# Side-chain changes in a minibinder for an S-protein homolog

The target is an S-protein homolog from Solanoideae, or possibly one domain of it.

Target sequence: MFALDLALVKSFEMHIVDALPNGASPLTIRCLDKDHDLGTQRINVSEEYKFTSPGGTLYTCYFYWNGNHKIFNVNDEQVGGCDSECYWKVQEDGFYFARRKDDRFGKLYPWN

Starting minibinder: QKKKKKKLKEEIFKEFAEAMKGQLSPEEMELFEEVLAEVAAEFDDDEDGDDVDFEEAMDLPGKIFKEFRKRLKRRRRRKAQ

Modelled complex:
């Protein structure tokens, strides 16, 4: 019974939350991997962009807000990978990550 | 000043290339770098940068990705022959 345990490709649900200050202009997000471009999304403060990945690839996400930009892999090894879920909060000073909604978020990147 | 716009473009290219290294085989990365160089050369022809705004610069990852996928599909077809 070894069909489940080796080289598993885990699917996950990615959550990107606009946690910018009230009144901020929209956050622009574009996520893609080598096979898929999820298209440009614009969300407002307190809104969430959510997508499901079948796993096995890195999703590169591009963020733009108020003249600021950042590009990084939202599910790479630097953050320990995603299990079933990953959460990013985009704040005025940078990008905060947790694996669970109620976990303590840690800042991993500033804006550029 | 115009150097801010040129620096932004260079940062986008650098960040995008770095992010993609984790996703691509060495052969795919070679092709991706060719596409990057061609897109970068296109913007070097507009050295003053007056017509390039943040919105246009924000489309660069999509333009690069679209061209890369197109060339990758062409390369796969030739191998299948």
């Amino acid at each position: 019974m070894f069909a489940l345990d080796l080289a598993l490709v885990k699917s996950f649900e990615m959550h990107i939350v606009d946690a910018l200050p009230n009144g901020a202009s929209p956050l622009t997000i574009r996520c893609l991997d080598k096979d898929h471009d999820l298209g440009t999304q614009r969300i407002n403060v307190s809104e969430e962009y959510k997508f499901t990945s079948p796993g096995g690839t890195l999703y590169t996400c591009y963020f733009y807000w108020n003249g600021n930009h950042k590009i990084f892999n939202v599910n790479d090894e630097q953050v320990g990978g995603c299990d079933s879920e990953c959460y990013w909060k985009v704040q005025e000073d940078g990008f905060y990550f947790a694996r669970r909604k109620d976990d303590r978020f840690g800042k991993l990147y500033p804006w550029n | 000043q115009k150097k801010k716009k040129k620096k932004l473009k260079e940062e986008i290219f650098k960040e995008f290339a770095e992010a993609m290294k984790g996703q691509l085989s060495p052969e795919e990365m070679e092709l991706f770098e060719e596409v990057l160089a061609e897109v970068a050369a296109e913007f070097d022809d507009d050295e003053d940068g007056d017509d390039v705004d943040f919105e246009e610069a924000m489309d660069l990852p999509g333009k690069i990705f679209k061209e890369f996928r197109k060339r990758l599909k062409r390369r796969r077809r030739r191998k299948a022959q």

All structures and binding effects here are computed predictions, and only experiments could confirm them.

## 1. D59Q

What does replacing Asp59, in the binder's third helix, with neutral glutamine do?

Result: Predicted binding is essentially unchanged. Both side chains only graze the target's Arg30, which suggests that the negative charge contributes little here. The starting design remains the baseline.

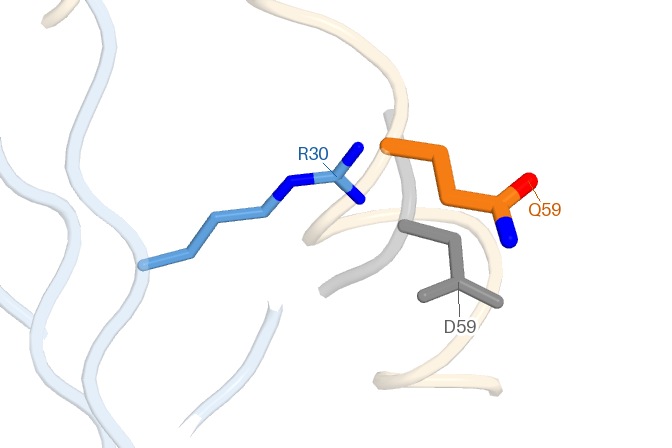
D59Q is shown near the target's Arg30, with the old side chain gray, the new one orange and target residues blue. Each close-up shows one of several predicted models, with close polar atoms joined by dashes; the description keeps to bonds found in a majority of the models.

## 2. I12F

How does the binder fare with phenylalanine in place of Ile12, in its first helix?

Result: The change is expected to help. Isoleucine rests against the target's Ile71, while phenylalanine reaches Tyr62 as well. The binder's Phe16 also gains contact with Ile71, although its Leu24 leaves the target's Lys34. The larger ring probably covers this nonpolar patch more fully. I12F joins the baseline.

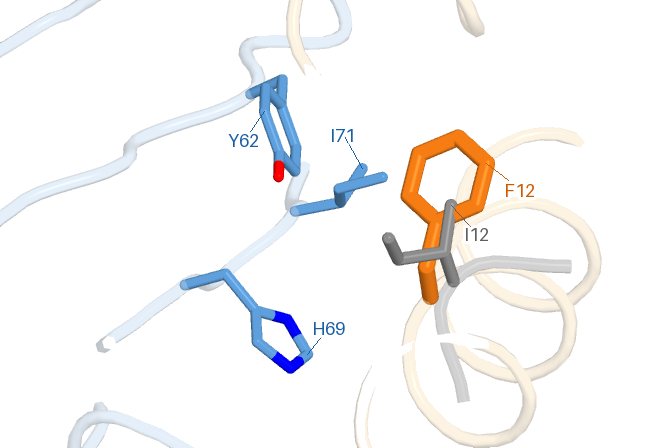
I12F is shown with the target's Tyr62, His69 and Ile71.

## 3. P61M

What happens when Pro61, within the binder's third helix, becomes methionine?

Result: P61M is predicted to strengthen binding greatly. Proline touches only the target's Tyr62, whereas methionine extends across Arg30, Leu32, Thr60 and Tyr62, all on strands. Elsewhere, the binder's Ala19 and Met20 settle against the target's Thr60 and Leu32, respectively. A long, flexible, nonpolar chain seems to suit this surface, and removing proline may also steady the helix. The change is carried forward.

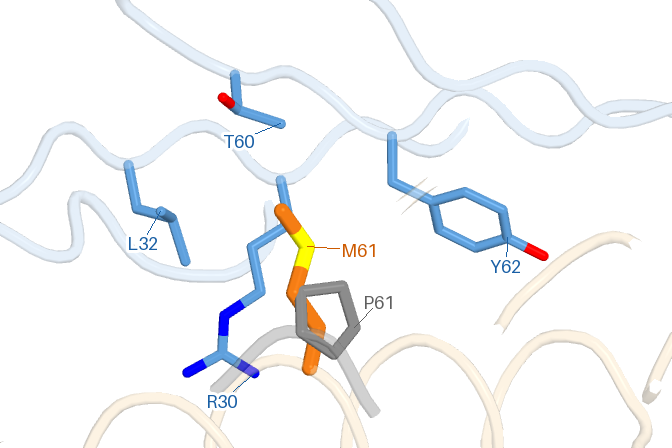
P61M is shown with the target's Arg30, Leu32, Thr60 and Tyr62.

## 4. F16W

Does it matter if Phe16, in the binder's first helix, grows into tryptophan?

Result: The variant is expected to bind about as well as the baseline. Phenylalanine lies against the target's Thr60, and tryptophan meets Leu32 and Ile71 instead, while the binder's Met61 loses the target's Arg30. The site appears to accept a larger aromatic ring without a net gain, so Phe16 stays.

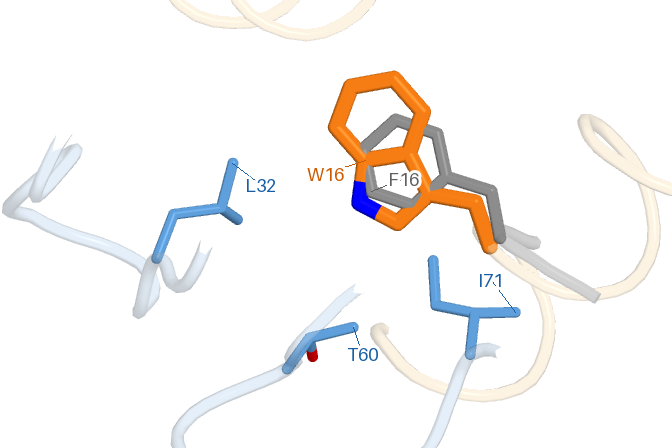
F16W is shown with the target's Leu32, Thr60 and Ile71.

## 5. F16L

How does leucine compare with phenylalanine at the same binder position?

Result: This change is expected to hurt. Leucine contacts the target's Ile71 rather than Thr60, and the binder's Ala19 and Met20 lose their packing on the target's Thr60 and Leu32. New polar contacts with the target loop around Lys34 apparently fail to compensate. A smaller, nonaromatic side chain may support the neighboring packing less well. The baseline keeps Phe16.

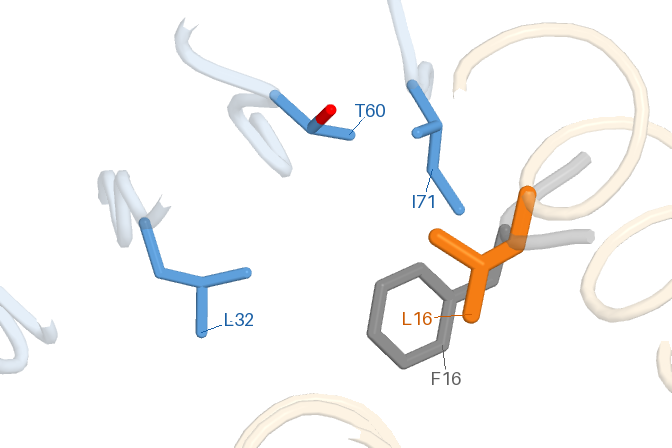
F16L is shown with the target's Leu32, Thr60 and Ile71.

## 6. M61H

What follows from exchanging the binder's Met61 for histidine?

Result: Binding is predicted to weaken sharply. Histidine retains the target's Leu32 and Thr60 but gives up Arg30 and Tyr62, and the binder's Ala19 comes away from Thr60. A rigid, polar ring probably cannot follow this surface as methionine does, and it may be costly to bury. Met61 is retained.

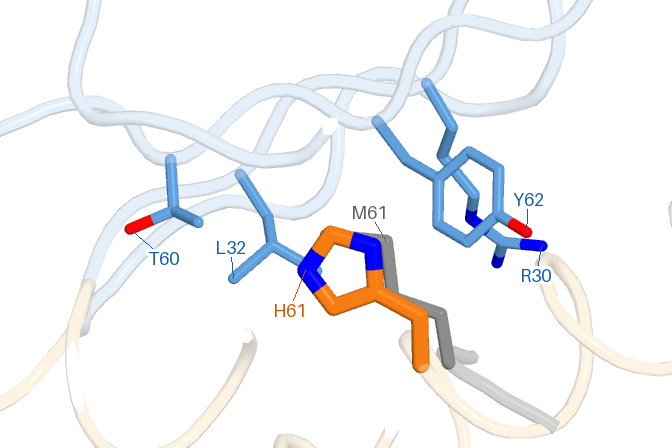
M61H is shown with the target's Arg30, Leu32, Thr60 and Tyr62.

## 7. R69E

What is the effect of reversing the charge at Arg69, in the binder's third helix?

Result: The reversal is expected to hurt badly. Arginine lies against the target's Asp35, forms a salt bridge with it and hydrogen-bonds to the backbone of Lys34. Glutamate makes no lasting contact, and the binder's Phe65 also loses Asp35. This target loop includes Asp33 and Asp37 too, so it likely repels an added negative charge. Arg69 stays.

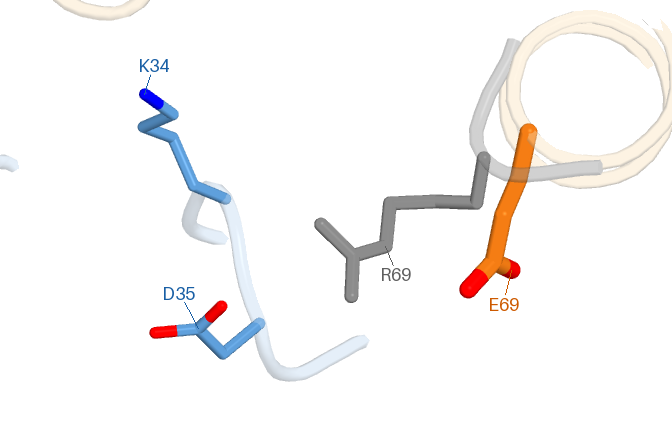
R69E is shown with the target's Lys34 and Asp35.

## 8. M20D

How does the design respond to aspartate at Met20, in the binder's first helix?

Result: M20D is predicted to weaken binding severely. Methionine packs against the target's Leu32, but the variant has no reliably modelled arrangement on the target, so its contacts are unknown. One plausible cause is the cost of placing a short, charged group against a nonpolar residue. The change is dropped.

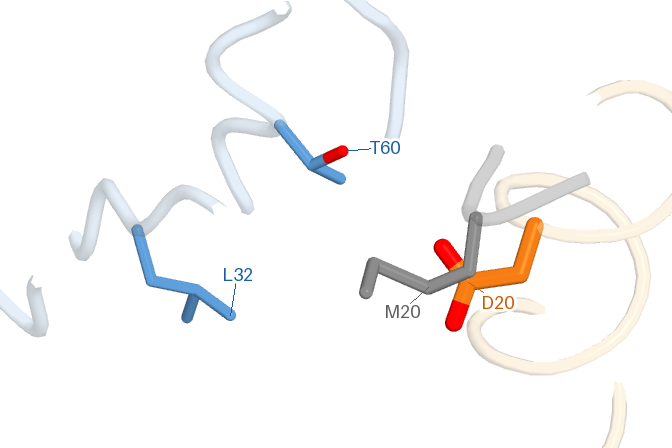
M20D is shown with the target's Leu32 and Thr60.

## 9. E55Y

What if tyrosine takes the place of Glu55, in the binder's third helix?

Result: Little difference in binding is expected. Glutamate forms a salt bridge with the target's Arg42, and tyrosine packs against that same residue. Aromatic rings often associate with arginine, so one interaction may simply substitute for the other. The baseline keeps Glu55.

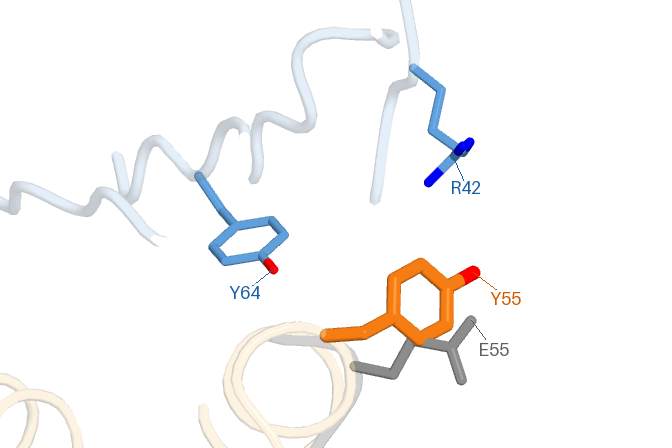
E55Y is shown with the target's Arg42 and Tyr64.

## 10. M58W

What does tryptophan do in place of Met58, in the binder's third helix?

Result: It is predicted to weaken binding substantially. Like methionine, it packs against the target's Thr28, Ile29, Arg30 and Tyr62, and the backbone hydrogen bond to Arg30 persists. It even adds packing and a hydrogen bond with Thr40.

However, the binder's Met61 loses the target's Arg30 and Thr60, and its Met20 loses Leu32. The bulky ring may displace these neighbors, at a cost that its own contacts and new ones with the target's Lys34 and Asp35 do not repay. Met58 remains.

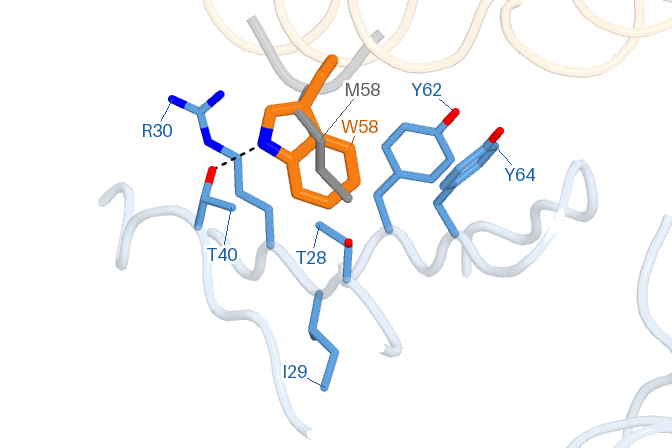
M58W is shown with the target's Thr28, Ile29, Arg30, Thr40, Tyr62 and Tyr64.

## 11. F12Y

Does adding a hydroxyl group to the binder's Phe12 make a difference?

Result: The tyrosine variant is expected to bind more weakly. Its ring still meets the target's Tyr62 but no longer Ile71, and the binder's Met61 loses the target's Arg30. The polar hydroxyl may shift the ring away from its nonpolar partner. Phe12 is kept.

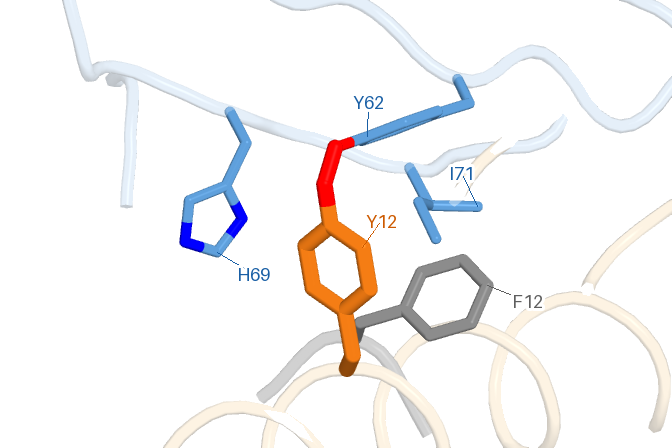
F12Y is shown with the target's Tyr62, His69 and Ile71.

## 12. F16I

How does isoleucine perform in place of the binder's Phe16?

Result: F16I is expected to hurt considerably. Like leucine, isoleucine contacts the target's Ile71 instead of Thr60, and the binder's Met20 loses the target's Leu32. Taken together, the variants here suggest that the position needs a large aromatic side chain. The contacts do not clearly explain why isoleucine fares worse than leucine, though branching next to the backbone can be awkward in a helix. Phe16 stays.

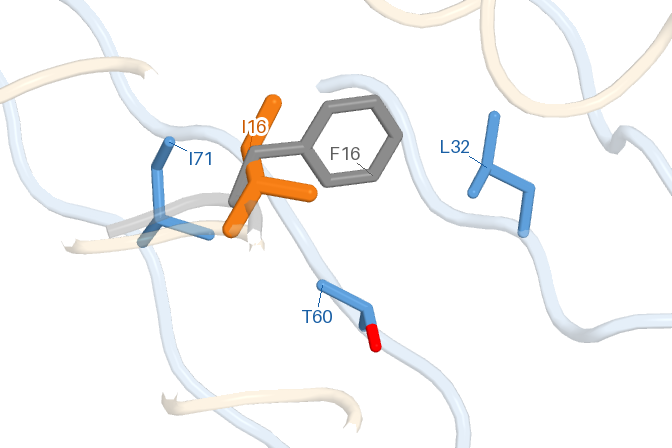
F16I is shown with the target's Leu32, Thr60 and Ile71.

## 13. A19L

What comes of changing Ala19, in the binder's first helix, to leucine?

Result: Leucine is predicted to strengthen binding. It preserves alanine's packing on the target's Thr60 and the backbone hydrogen bond to Asn73, and adds packing against Ile71, Phe72 and Asn73. The binder's Gln23 and Leu24 also come to rest on the target's Lys34.

Leucine probably fills space that alanine leaves empty. That seems to outweigh the loss of the binder's Leu8 contact with the target's His69, and of its Glu15 polar links to the target's Lys70 and Asn112. A19L enters the baseline.

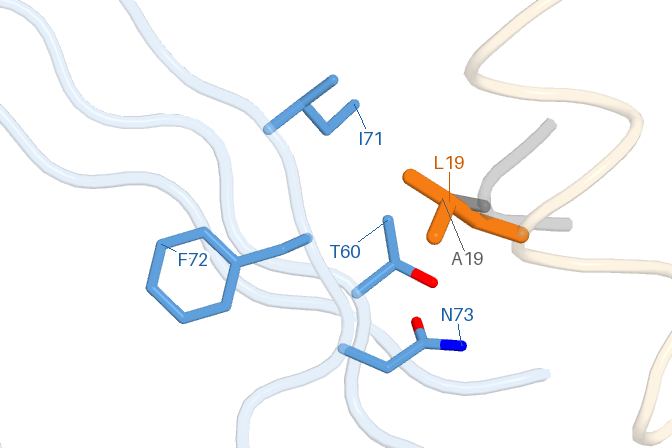
A19L is shown with the target's Thr60, Ile71, Phe72 and Asn73.

## 14. F65I

What happens if Phe65, in the binder's third helix, becomes isoleucine?

Result: Predicted binding stays about level. Phenylalanine touches the target's Leu32 and the loop from Lys34 to Asp37, while isoleucine keeps only Leu32. The binder's Arg69 gains packing on the target's Asp35, but other contacts disappear, including that of the binder's Met20 with Leu32. The contacts alone do not explain this tolerance. The baseline retains Phe65.

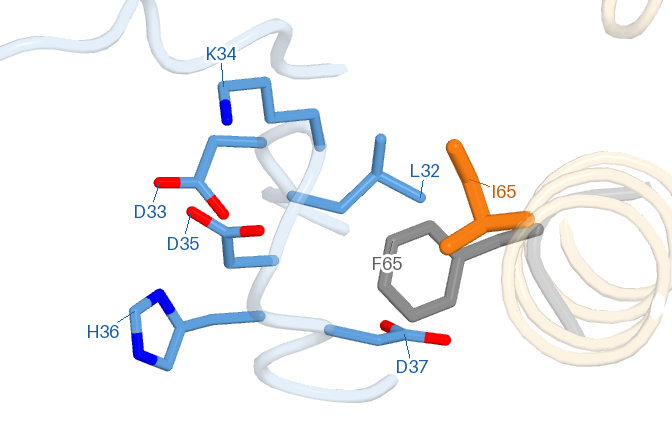
F65I is shown with the target's Leu32 and residues Asp33 through Asp37.

## 15. G22V

What does valine do at Gly22, in the loop after the binder's first helix?

Result: The change is expected neither to help nor to hurt. Glycine only skims the target's Leu6 and Leu58, whereas valine packs against Leu58. The added contact may be too peripheral to matter, or may be offset by lost loop flexibility. Gly22 stays.

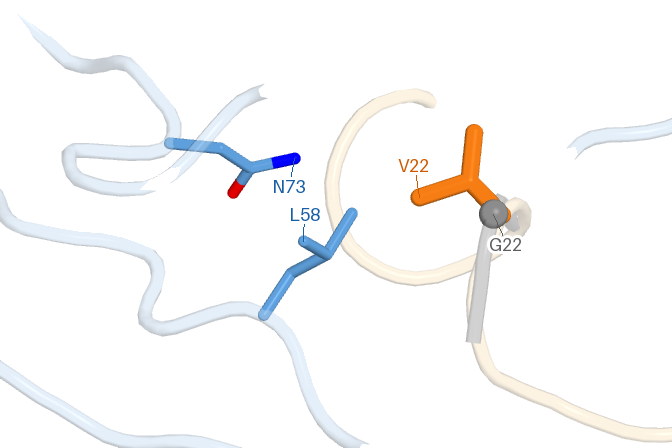
G22V is shown with the target's Leu58 and Asn73.

## 16. F54L

How does leucine compare with Phe54, in the binder's third helix?

Result: No appreciable shift in binding is predicted. Both side chains pack against the target's Tyr64 and His69, and with leucine a backbone hydrogen bond to Tyr62 replaces the packing on that residue. An aromatic ring appears to be optional here. The baseline is unchanged.

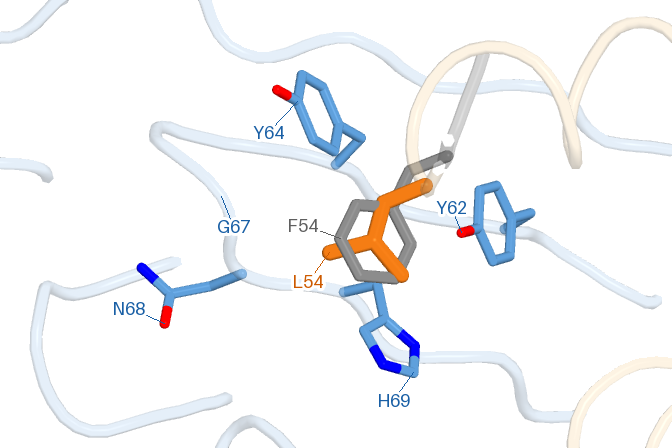
F54L is shown with the target's Tyr62, Tyr64, Gly67, Asn68 and His69.

## The final design

The best design overall carries I12F+P61M+A19L. It is predicted to bind far more strongly than the starting minibinder, and its interface is modelled with confidence.

Final sequence: QKKKKKKLKEEFFKEFAELMKGQLSPEEMELFEEVLAEVAAEFDDDEDGDDVDFEEAMDLMGKIFKEFRKRLKRRRRRKAQ

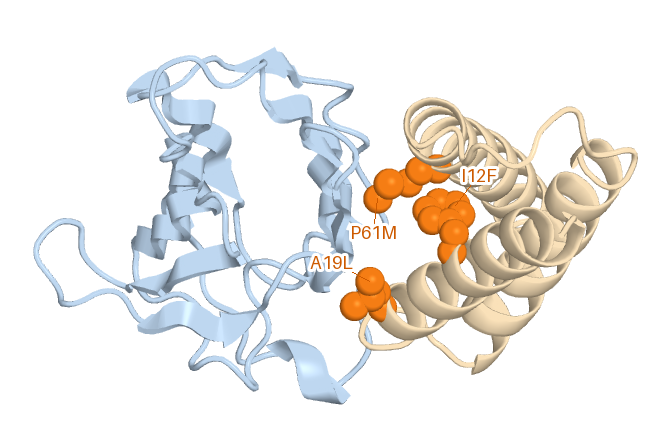
The final complex is shown with the target pale blue, the binder pale orange and the side chains that differ from the start as orange spheres.

## What this target wants from a binder

The predictions favor close nonpolar packing from the binder's first and third helices over the target's Leu32, Thr60, Tyr62 and Ile71. In the first helix, this means a large aromatic at position 16, leucine at 19 and methionine at 20. Phenylalanine is preferred at 12, although it is not among the final model's main contacts. In the third helix, flexible methionines suit 58 and 61.

At the target's acidic loop, the predictions favor the binder's Arg69, which pairs with Asp35, while the binder's Gln23 hydrogen-bonds to the target backbone at Lys34 and Leu58. Binder positions 22, 54, 55, 59 and 65 tolerate the substitutions tried.

The changes expected to hurt, and so to be avoided, are negative charge at binder positions 20 or 69, polar rings at 12 or 61, smaller aliphatic side chains at 16 and tryptophan at 58. Extra contacts appear to pay off only when the central packing around them survives.